# Antibody Fv designs against D-tyrosyl-tRNA(Tyr) deacylase

The target is D-tyrosyl-tRNA(Tyr) deacylase from an Oscillospiraceae bacterium: MRLVIQRVLSASISIDGGPKKSMGKGLVVLFASSLDDGIPSDEAISKLASKTAKMRIFNDGDGKMNLSAEQLGLGIMAVPNFTLFAETAKGNRPSFSSSGERQHALDAFARYCEELEKYPLAQFIKGKFGSDMKVELINNGPVTIIVDTRDW

Starting Fv, with each chain numbered sequentially: VH: QVQLEQSGAEVKKPGSSVKVSCKASGPDLDNYFISWVRQAPGQGLEWMGRISLSIGVANYAQKFQGRVTFTADKSTATSYMELRSLKSEDTAVYYCARRIIRPDFRGLDVWGLGTTVTVSS VL: DIVMTQSPLSLPVIPGEPASISCRSSQSLLEGNDNSALDWYLQKPGQSPQLLIYLASKRFSGVPDRFSGSGSGTDFTLTISRVEAEDVGVYYCLQTFDVEGLTFGGGTKLEIK

Structure prediction before any mutation:
């Protein structure tokens, strides 16, 4: 599983031309899973959700990045982003996985969201796999963190 | 159930400070914030800011930034609000209120009885 | 800051009749799962405020079913289907969208005519 986590001042999403759903301060999380790594265990999913909610990248009273979204009661927007595993080593056209890979990514995202939603967050907004999504955000910093379970 | 006990009424002179306490009792003290809300005589409710009881992190409404300090004593489940450089317009009832933050509920569900602070020369 | 505007400021009512109180926000309060981050509170004379409605339309535990909330985004309404004498007090809306900057509406005084 691979995440791109952005610390945001604000974010919004519209899905298939639907109404815009907004949040203030928090995290935007782009999520992908590759079938090449196998089906993630429940433990790996739970650990990934914990790292997201408890990641200490918000500034404390001394200006140090010591506080988490969970501790501050902030929002999280989780967005399925299959193309995080795009192959780019050959040519200028990224390559993407088969249909079996898409079903794997959908299932992994659902499990991740289910675990992440258990945390005491002010807002939890999730994207819809396979939909047309328009994501707006203001990255605060910038602060962008990659979490890759291949490194575990 | 959760209850919030506030300290008693105070009479203060302009330029002084006041410290109001809010002691929480009951279950689930780890996952909520104490909000401080004031109400001047005949006026509406005004949110002053909040503090996490478990970690002691506070943030303040812009109007009170620099004049108010919230603290928490986790061992006694008590939050404190200190308002400095008091003026007559700070005469108000000061409430503490619990807020649980979840996607399905974020209301101020438990309120203290309020602490009357009178600022007069 | 998110500005909350209530109307009317004063609402005289006859017991047994319906009442409606309006609240408008300066920005959309719409969040995930189609909830809007808007609460309604009642402050009865001489009492602390009490929560009535959260997330625009959800009744808090123990609140009578004559109270209902409606609206989404920027425009919200509290409705009392049949006003009772015990409903007298000041009603406040509160936006909870900005967890670090809550703002109340100015209040609506409901009184018996």
């Amino acid at each position: 599983m691979r995440l791109v986590i952005q610390r945001v001042l604000s974010a919004s999403i519209s899905i298939d031309g639907g109404p815009k759903k907004s949040m203030g301060k928090g995290l935007v999380v782009l999520f992908a899973s590759s079938l090449d790594d196998g089906i993630p265990s429940d433990e790996a999913i739970s650990k990934l959700a914990s790292k997201t909610a408890k990641m200490r990248i918000f500034n404390d009273g001394d200006g140090k990045m010591n506080l988490s979204a969970e501790q501050l009661g902030l929002g999280i927007m989780a967005v399925p982003n299959f193309t995080l595993f795009a192959e780019t080593a050959k040519g200028n056209r990224p390559s993407f996985s088969s249909s079996g890979e898409r079903q794997h990514a959908l299932d992994a995202f659902a499990r991740y969201c289910e675990e992440l939603e258990k945390y005491p967050l002010a807002q939890f907004i999730k994207g819809k796999f396979g939909s047309d999504m328009k994501v707006e955000l203001i990255n605060n910093g910038p602060v962008t963190i990659i979490v890759d379970t291949r490194d575990w | 159930q959760v209850q919030l006990e506030q300290s008693g009424a105070e009479v203060k002179k302009p330029g002084s400070s006041v410290k109001v306490s809010c002691k929480a009792s009951g279950p689930d003290l780890d996952n909520y914030f104490i909000s401080w809300v004031r109400q001047a005589p005949g006026q509406g409710l005004e949110w002053m800011g909040r503090i996490s009881l478990s970690i002691g992190v506070a943030n303040y409404a812009q109007k009170f930034q620099g004049r108010v300090t919230f603290t928490a004593d986790k061992s006694t489940a008590t939050s404190y609000m200190e308002l400095r450089s008091l003026k007559s317009e700070d005469t108000a009832v000061y409430y503490c209120a619990r807020r649980i933050i979840r996607p399905d509920f974020r209301g101020l569900d438990v309120w203290g009885l309020g602490t009357t602070v009178t600022v007069s020369s | 800051d998110i500005v909350m505007t209530q109307s009317p400021l004063s609402l005289p009512v006859i017991p047994g009749e319906p009442a409606s109180i309006s609240c408008r926000s300066s920005q959309s309060l719409l969040e995930g799962n189609d909830n809007s981050a808007l609460d309604w509170y009642l402050q009865k004379p001489g009492q602390s405020p009490q929560l009535l409605i959260y997330l625009a339309s959800k009744r808090f535990s123990g609140v009578p079913d004559r109270f209902s909330g409606s609206g989404s985004g920027t425009d919200f309404t509290l409705t009392i289907s049949r006003v009772e004498a015990e409903d007298v007090g000041v009603y406040y809306c509160l936006q909870t969208f900005d967890v670090e900057g809550l703002t109340f509406g100015g209040g609506t005084k409901l009184e018996i005519k």

All structures and binding outcomes here come from computation, not experiment.

## Heavy S52N

Heavy Ser52, in CDR-H2, has no stable contact with the target. With S52N, predicted affinity is essentially unchanged, and the starting design remains the current lead. The asparagine hydrogen-bonds to the backbone of target Gln71, but burying a polar amide may offset that gain.

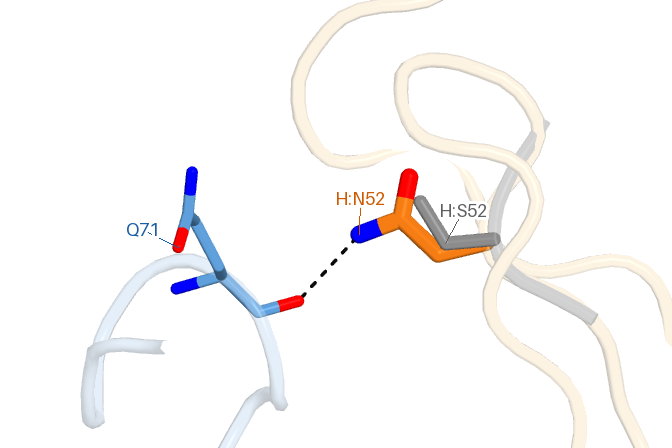
Heavy S52N near target Gln71, with the old side chain gray, the new one orange and target residues blue. Here and below, any dashes link polar atoms that lie close in one sampled model; a bond that most other predictions lack is treated as absent in the text.

## Light D34G

Light Asp34, in CDR-L1, forms a salt bridge with target Lys21. D34G is predicted to diminish binding and is dropped. Glycine makes no lasting contact, so the lost charge pair is the likely cause.

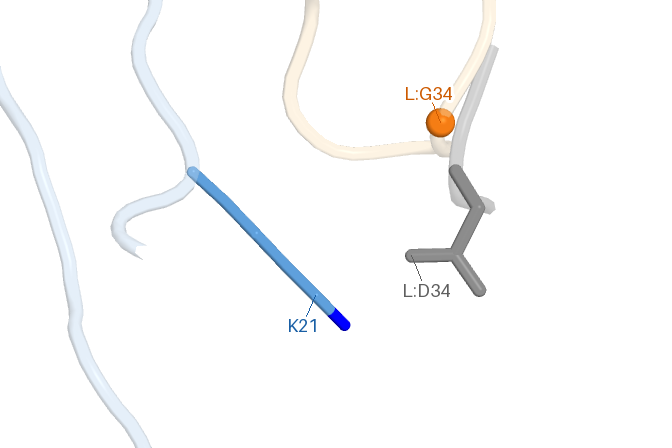
Light D34G near target Lys21.

## Heavy F33I, heavy P103N and light N33Q

Heavy Phe33 (CDR-H1) rests against target Leu72, heavy Pro103 (CDR-H3) meets target Leu121, and light Asn33 (CDR-L1) grazes target Glu117 and Phe124. Replacing all three gives much lower predicted affinity. No reliable binding geometry emerges. Weakened nonpolar contact with the leucines is plausible, though the replacements cannot be judged separately.

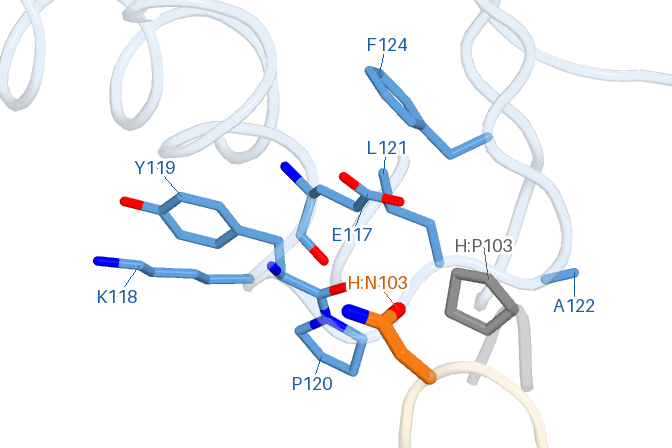
Heavy P103N overlaid on the lead's pose, near target Glu117, Leu121 and Phe124.

## Light E31D

Light Glu31, in CDR-L1, lies against target Gln123 and hydrogen-bonds to it. E31D is expected to bind about equally well, and the lead stands. The shorter aspartate loses Gln123 and only brushes target Lys21, suggesting that this hydrogen bond is dispensable.

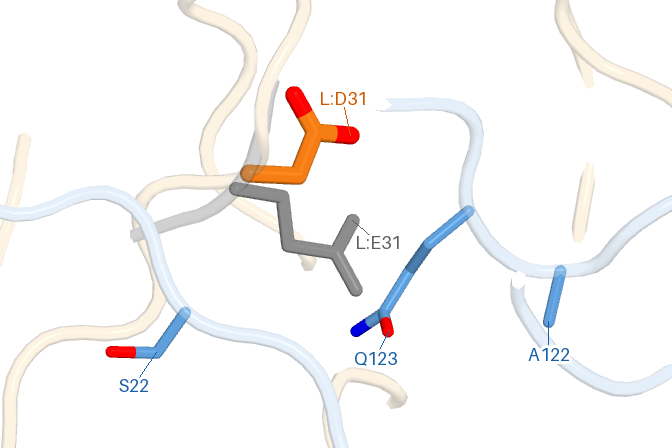
Light E31D near target Ser22, Ala122 and Gln123.

## Heavy I101M, heavy R106F and light D34E

In CDR-H3, heavy Ile101 contacts target Gly73 and Ala122, while heavy Arg106 leans on Ala122 and hydrogen-bonds to its backbone. Light Asp34 pairs with target Lys21. This design is predicted to bind far more weakly, and its placement is uncertain. Phenylalanine cannot donate arginine's side-chain hydrogen bond, which may be one of several causes.

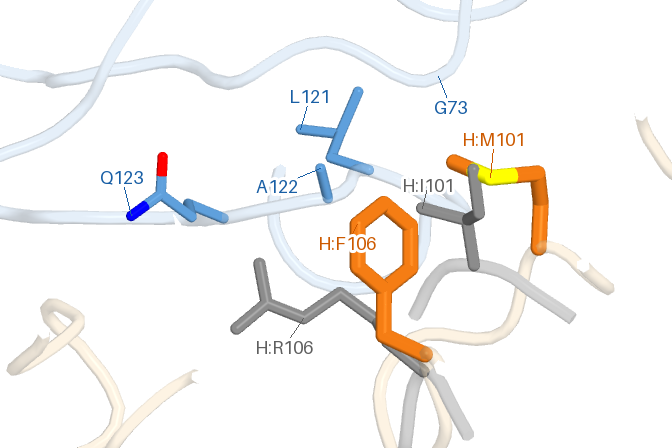
Heavy I101M and R106F near target Gly73, Leu121, Ala122 and Gln123.

## Heavy R50T and R102I

Heavy Arg50 (CDR-H2) hydrogen-bonds to the backbone of target Leu72, and heavy Arg102 (CDR-H3) skims target Leu121 and Ala122. The pair of replacements is expected to reduce affinity sharply. The complex is not dependably modelled. Threonine is probably too short to reach Leu72, although R102I may also contribute.

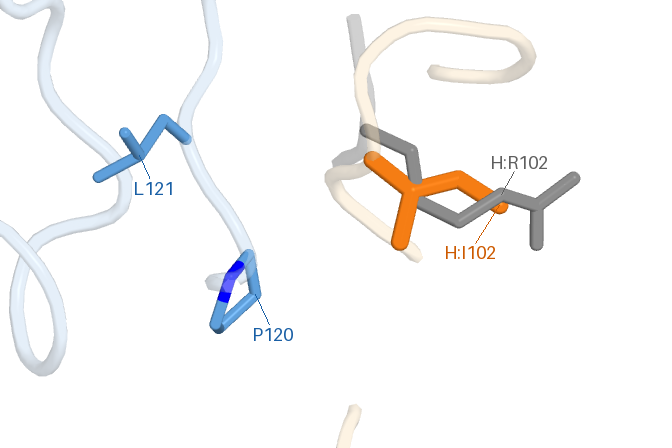
Heavy R102I near target Pro120 and Leu121.

## Heavy F33E and light D34E

Heavy Phe33 covers target Leu72, and light Asp34 bridges to target Lys21. With glutamate at both positions, the Fv is expected to be a much weaker binder. Its orientation is unresolved. A charge beside leucine seems a greater disruption than lengthening an acid, but neither replacement is tested alone.

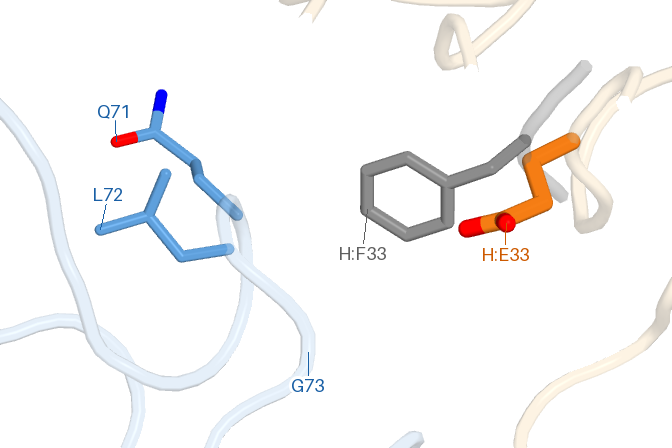
Heavy F33E near target Gln71, Leu72 and Gly73.

## Heavy F33S, heavy R50L and light F97E

Heavy Phe33 and Arg50 both engage target Leu72. Light Phe97, in CDR-L3, lies across target Ser22 and Met23, and its backbone hydrogen-bonds to target Gln123. Predicted affinity is far lower for this design, which has no trustworthy docking arrangement. Removing both rings and the arginine probably undermines both chains' contacts at once.

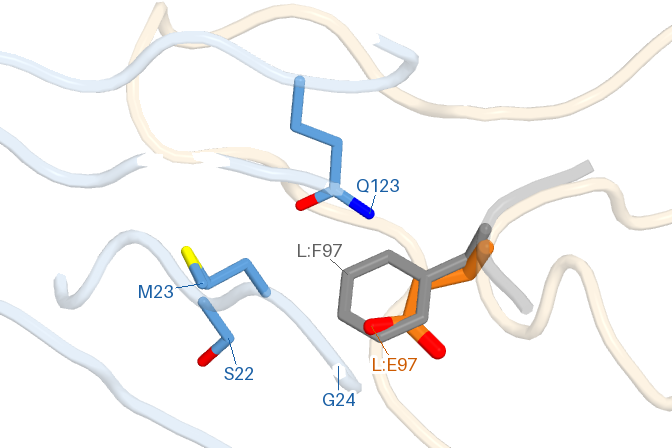
Light F97E overlaid on the lead's pose, near target Ser22, Met23, Gly24 and Gln123.

## Heavy S54K and P103L

Heavy Ser54, in CDR-H2, makes no persistent contact, while heavy Pro103 touches target Leu121. Together the replacements are predicted to boost binding, and this design becomes the current lead. Heavy Lys54 stays unengaged, but Leu103 reaches target Gln123 and Phe124 as well as Leu121. Broader hydrophobic coverage is a likely explanation, though the lysine's share is unknown.

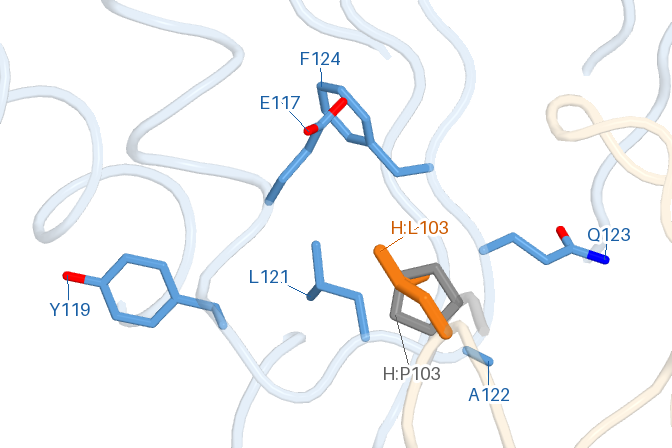
Heavy P103L near target Glu117, Leu121, Gln123 and Phe124.

## Light L30Q, E31H and E100D

In the current lead, light Leu30 (CDR-L1) grazes target Lys20 and Ser22, light Glu31 hydrogen-bonds to target Gln123, and light Glu100 (CDR-L3) lies along target Lys25 in a salt bridge. The combination is predicted to diminish binding greatly. Light Gln30 brushes Ser22, His31 touches Gln123 without the hydrogen bond, and Asp100 keeps the salt bridge with less side-chain contact. Since E31D loses that hydrogen bond harmlessly, these modest changes do not fully explain the drop.

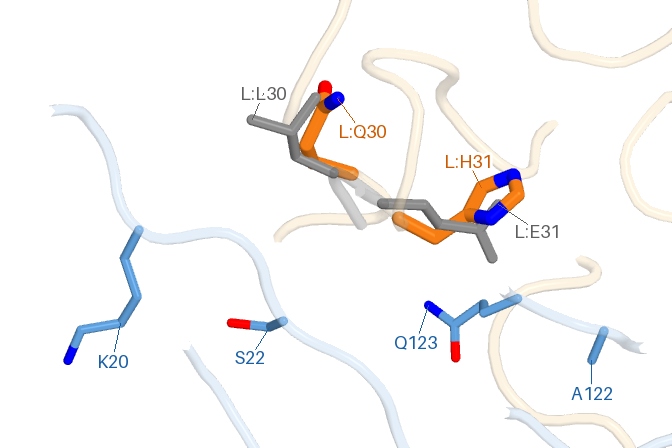
Light E31H and L30Q near target Lys20, Ser22, Ala122 and Gln123.

## Light A37G

Light Ala37, in CDR-L1, has no regular contact with the target. A37G is predicted to bind more tightly and joins heavy S54K and P103L in the lead. Glycine makes no contact either, so any benefit is presumably indirect, perhaps through loop conformation.

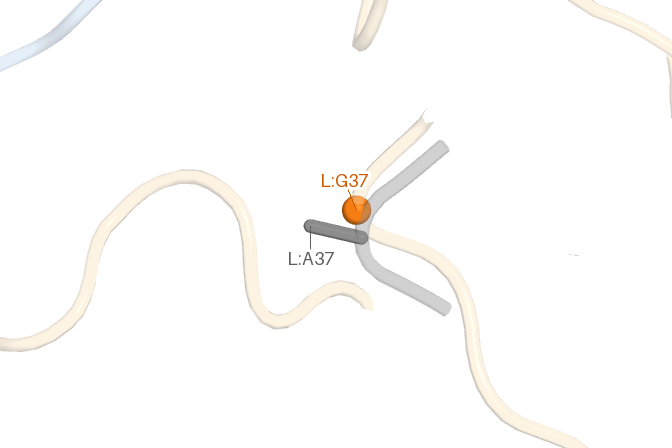
Light A37G, with no target residue close enough to be drawn.

## Heavy R50L, light F97Y and light V99W

Heavy Arg50 bonds to the target Leu72 backbone, light Phe97 engages target Ser22, Met23 and Gln123, and light Val99 (CDR-L3) just reaches target Gly73, Leu74 and Ala122. This design is expected to be a far weaker binder. No convincing complex is obtained. Leucine cannot supply the hydrogen bond, and the larger aromatics may crowd the interface.

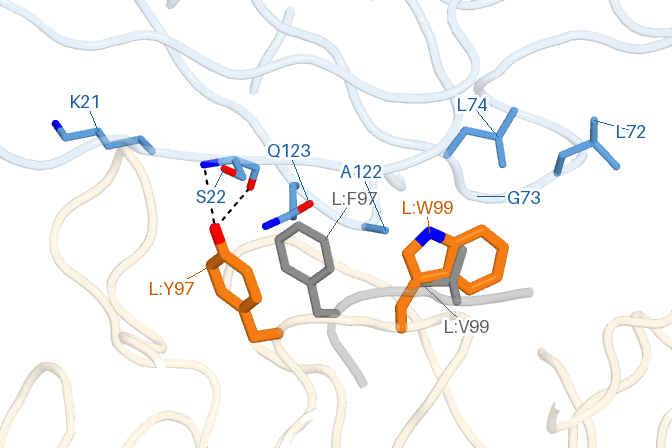
Light F97Y and V99W near target Ser22, Gly73, Leu74, Ala122 and Gln123.

## Light G101S

Light Gly101, in CDR-L3, does not engage the target. G101S leaves predicted affinity about level and is not retained. Serine also stays clear, consistent with room for a small side chain here.

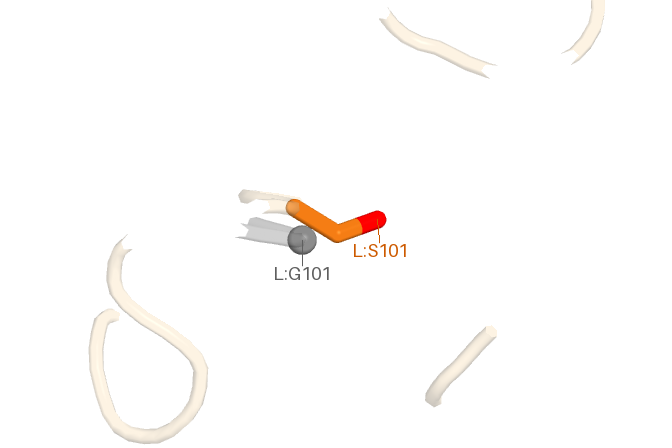
Light G101S, with no target residue near enough to be shown.

## Heavy I101T, light G32N and light E100D

Heavy Ile101 sits against target Gly73, Leu121 and Ala122, light Gly32 (CDR-L1) skims target Phe124 and Ile125, and light Glu100 pairs with target Lys25. The replacements are expected to reduce affinity substantially, with no well-defined binding mode. Threonine may suit the nonpolar patch poorly, though either light-chain change could also be responsible.

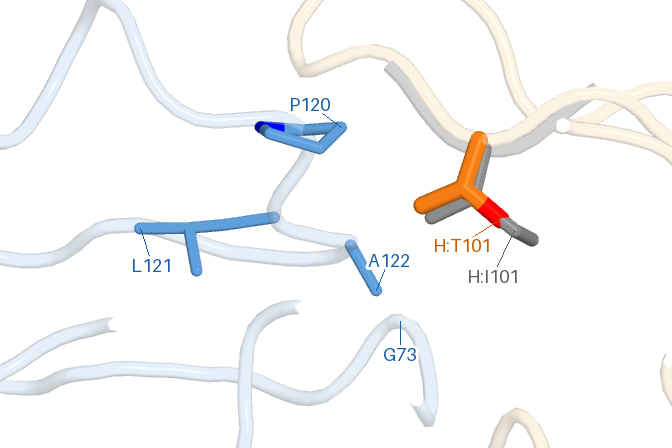
Heavy I101T near target Gly73, Pro120, Leu121 and Ala122.

## Heavy S52N, heavy R99Q and light T96S

Heavy Ser52, heavy Arg99 (CDR-H3) and light Thr96 (CDR-L3) all lack stable target contacts. Predicted affinity is much higher with these replacements, and all are carried into the lead. Only heavy Asn52 gains a contact, again hydrogen-bonding to the target Gln71 backbone. Because S52N alone is neutral in the starting design, the gain may involve indirect effects of the other replacements or their combination.

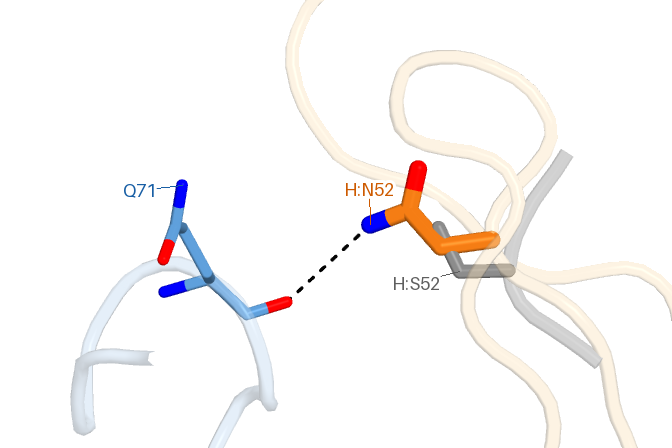
Heavy S52N near target Gln71.

## Heavy F33L, R50K and R102F

Heavy Phe33 and Arg50 hold target Leu72, while heavy Arg102 grazes target Leu121. This design is predicted to bind much more weakly and is set aside. Its position on the target is doubtful. Leucine and lysine preserve hydrophobicity and charge, so side-chain shape may matter around Leu72, although R102F confounds that inference.

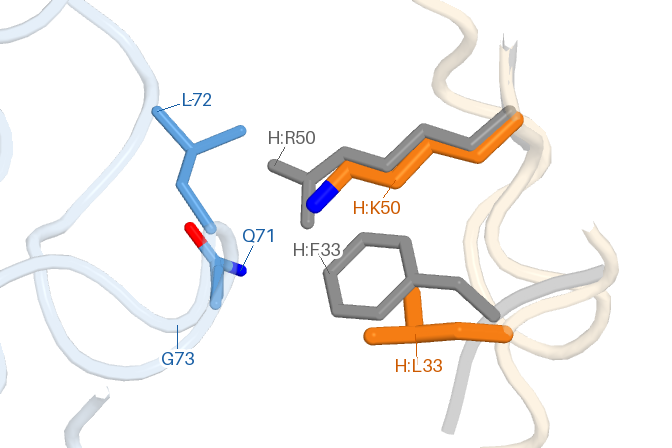
Heavy F33L and R50K overlaid on the lead's pose, near target Gln71, Leu72 and Gly73.

## The final lead

The best design carries heavy S52N, S54K, R99Q and P103L with light A37G and T96S. Its predicted affinity is far higher than that of the starting Fv, and its interface is modelled with confidence.

Final sequence: VH: QVQLEQSGAEVKKPGSSVKVSCKASGPDLDNYFISWVRQAPGQGLEWMGRINLKIGVANYAQKFQGRVTFTADKSTATSYMELRSLKSEDTAVYYCARQIIRLDFRGLDVWGLGTTVTVSS VL: DIVMTQSPLSLPVIPGEPASISCRSSQSLLEGNDNSGLDWYLQKPGQSPQLLIYLASKRFSGVPDRFSGSGSGTDFTLTISRVEAEDVGVYYCLQSFDVEGLTFGGGTKLEIK

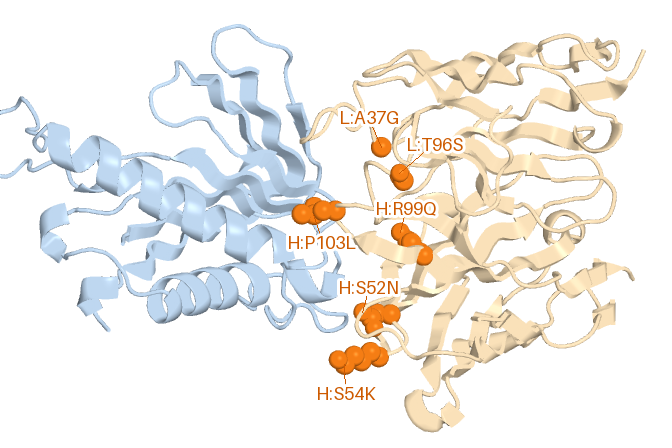
The final complex, with the target pale blue, the binder pale orange and side chains that differ from the start as orange spheres.

## What the predictions favor

At the target helix bearing Gln71 and Leu72, the predictions favor aromatic heavy Phe33 beside the long hydrogen-bond donor heavy Arg50. Heavy Asn52 adds a bond to the target backbone, while nonpolar heavy Ile55 and Val57 cover target Gln71 and Leu67, respectively.

Around target Leu121 to Phe124, they favor aliphatic side chains at heavy 101, heavy 103 and light 99, with heavy Arg106 bonding to the target Ala122 backbone.

Along target Lys21 to Lys25, light Phe97 supplies an aromatic surface, light Leu30 pairs backbone to backbone with Ser22, and acidic light Glu100 meets Lys25. Light Asp34 is preferred to glycine in the starting design, although its salt bridge is not among the final contacts. Light 31 accepts either acid, and small residues suit light 37 and 96.

The changes to avoid are those at heavy Phe33, Arg50, Ile101 and Arg106 and light Phe97 and Glu100. Every design altering one has much lower predicted affinity, though always alongside other replacements, so their individual importance remains an inference.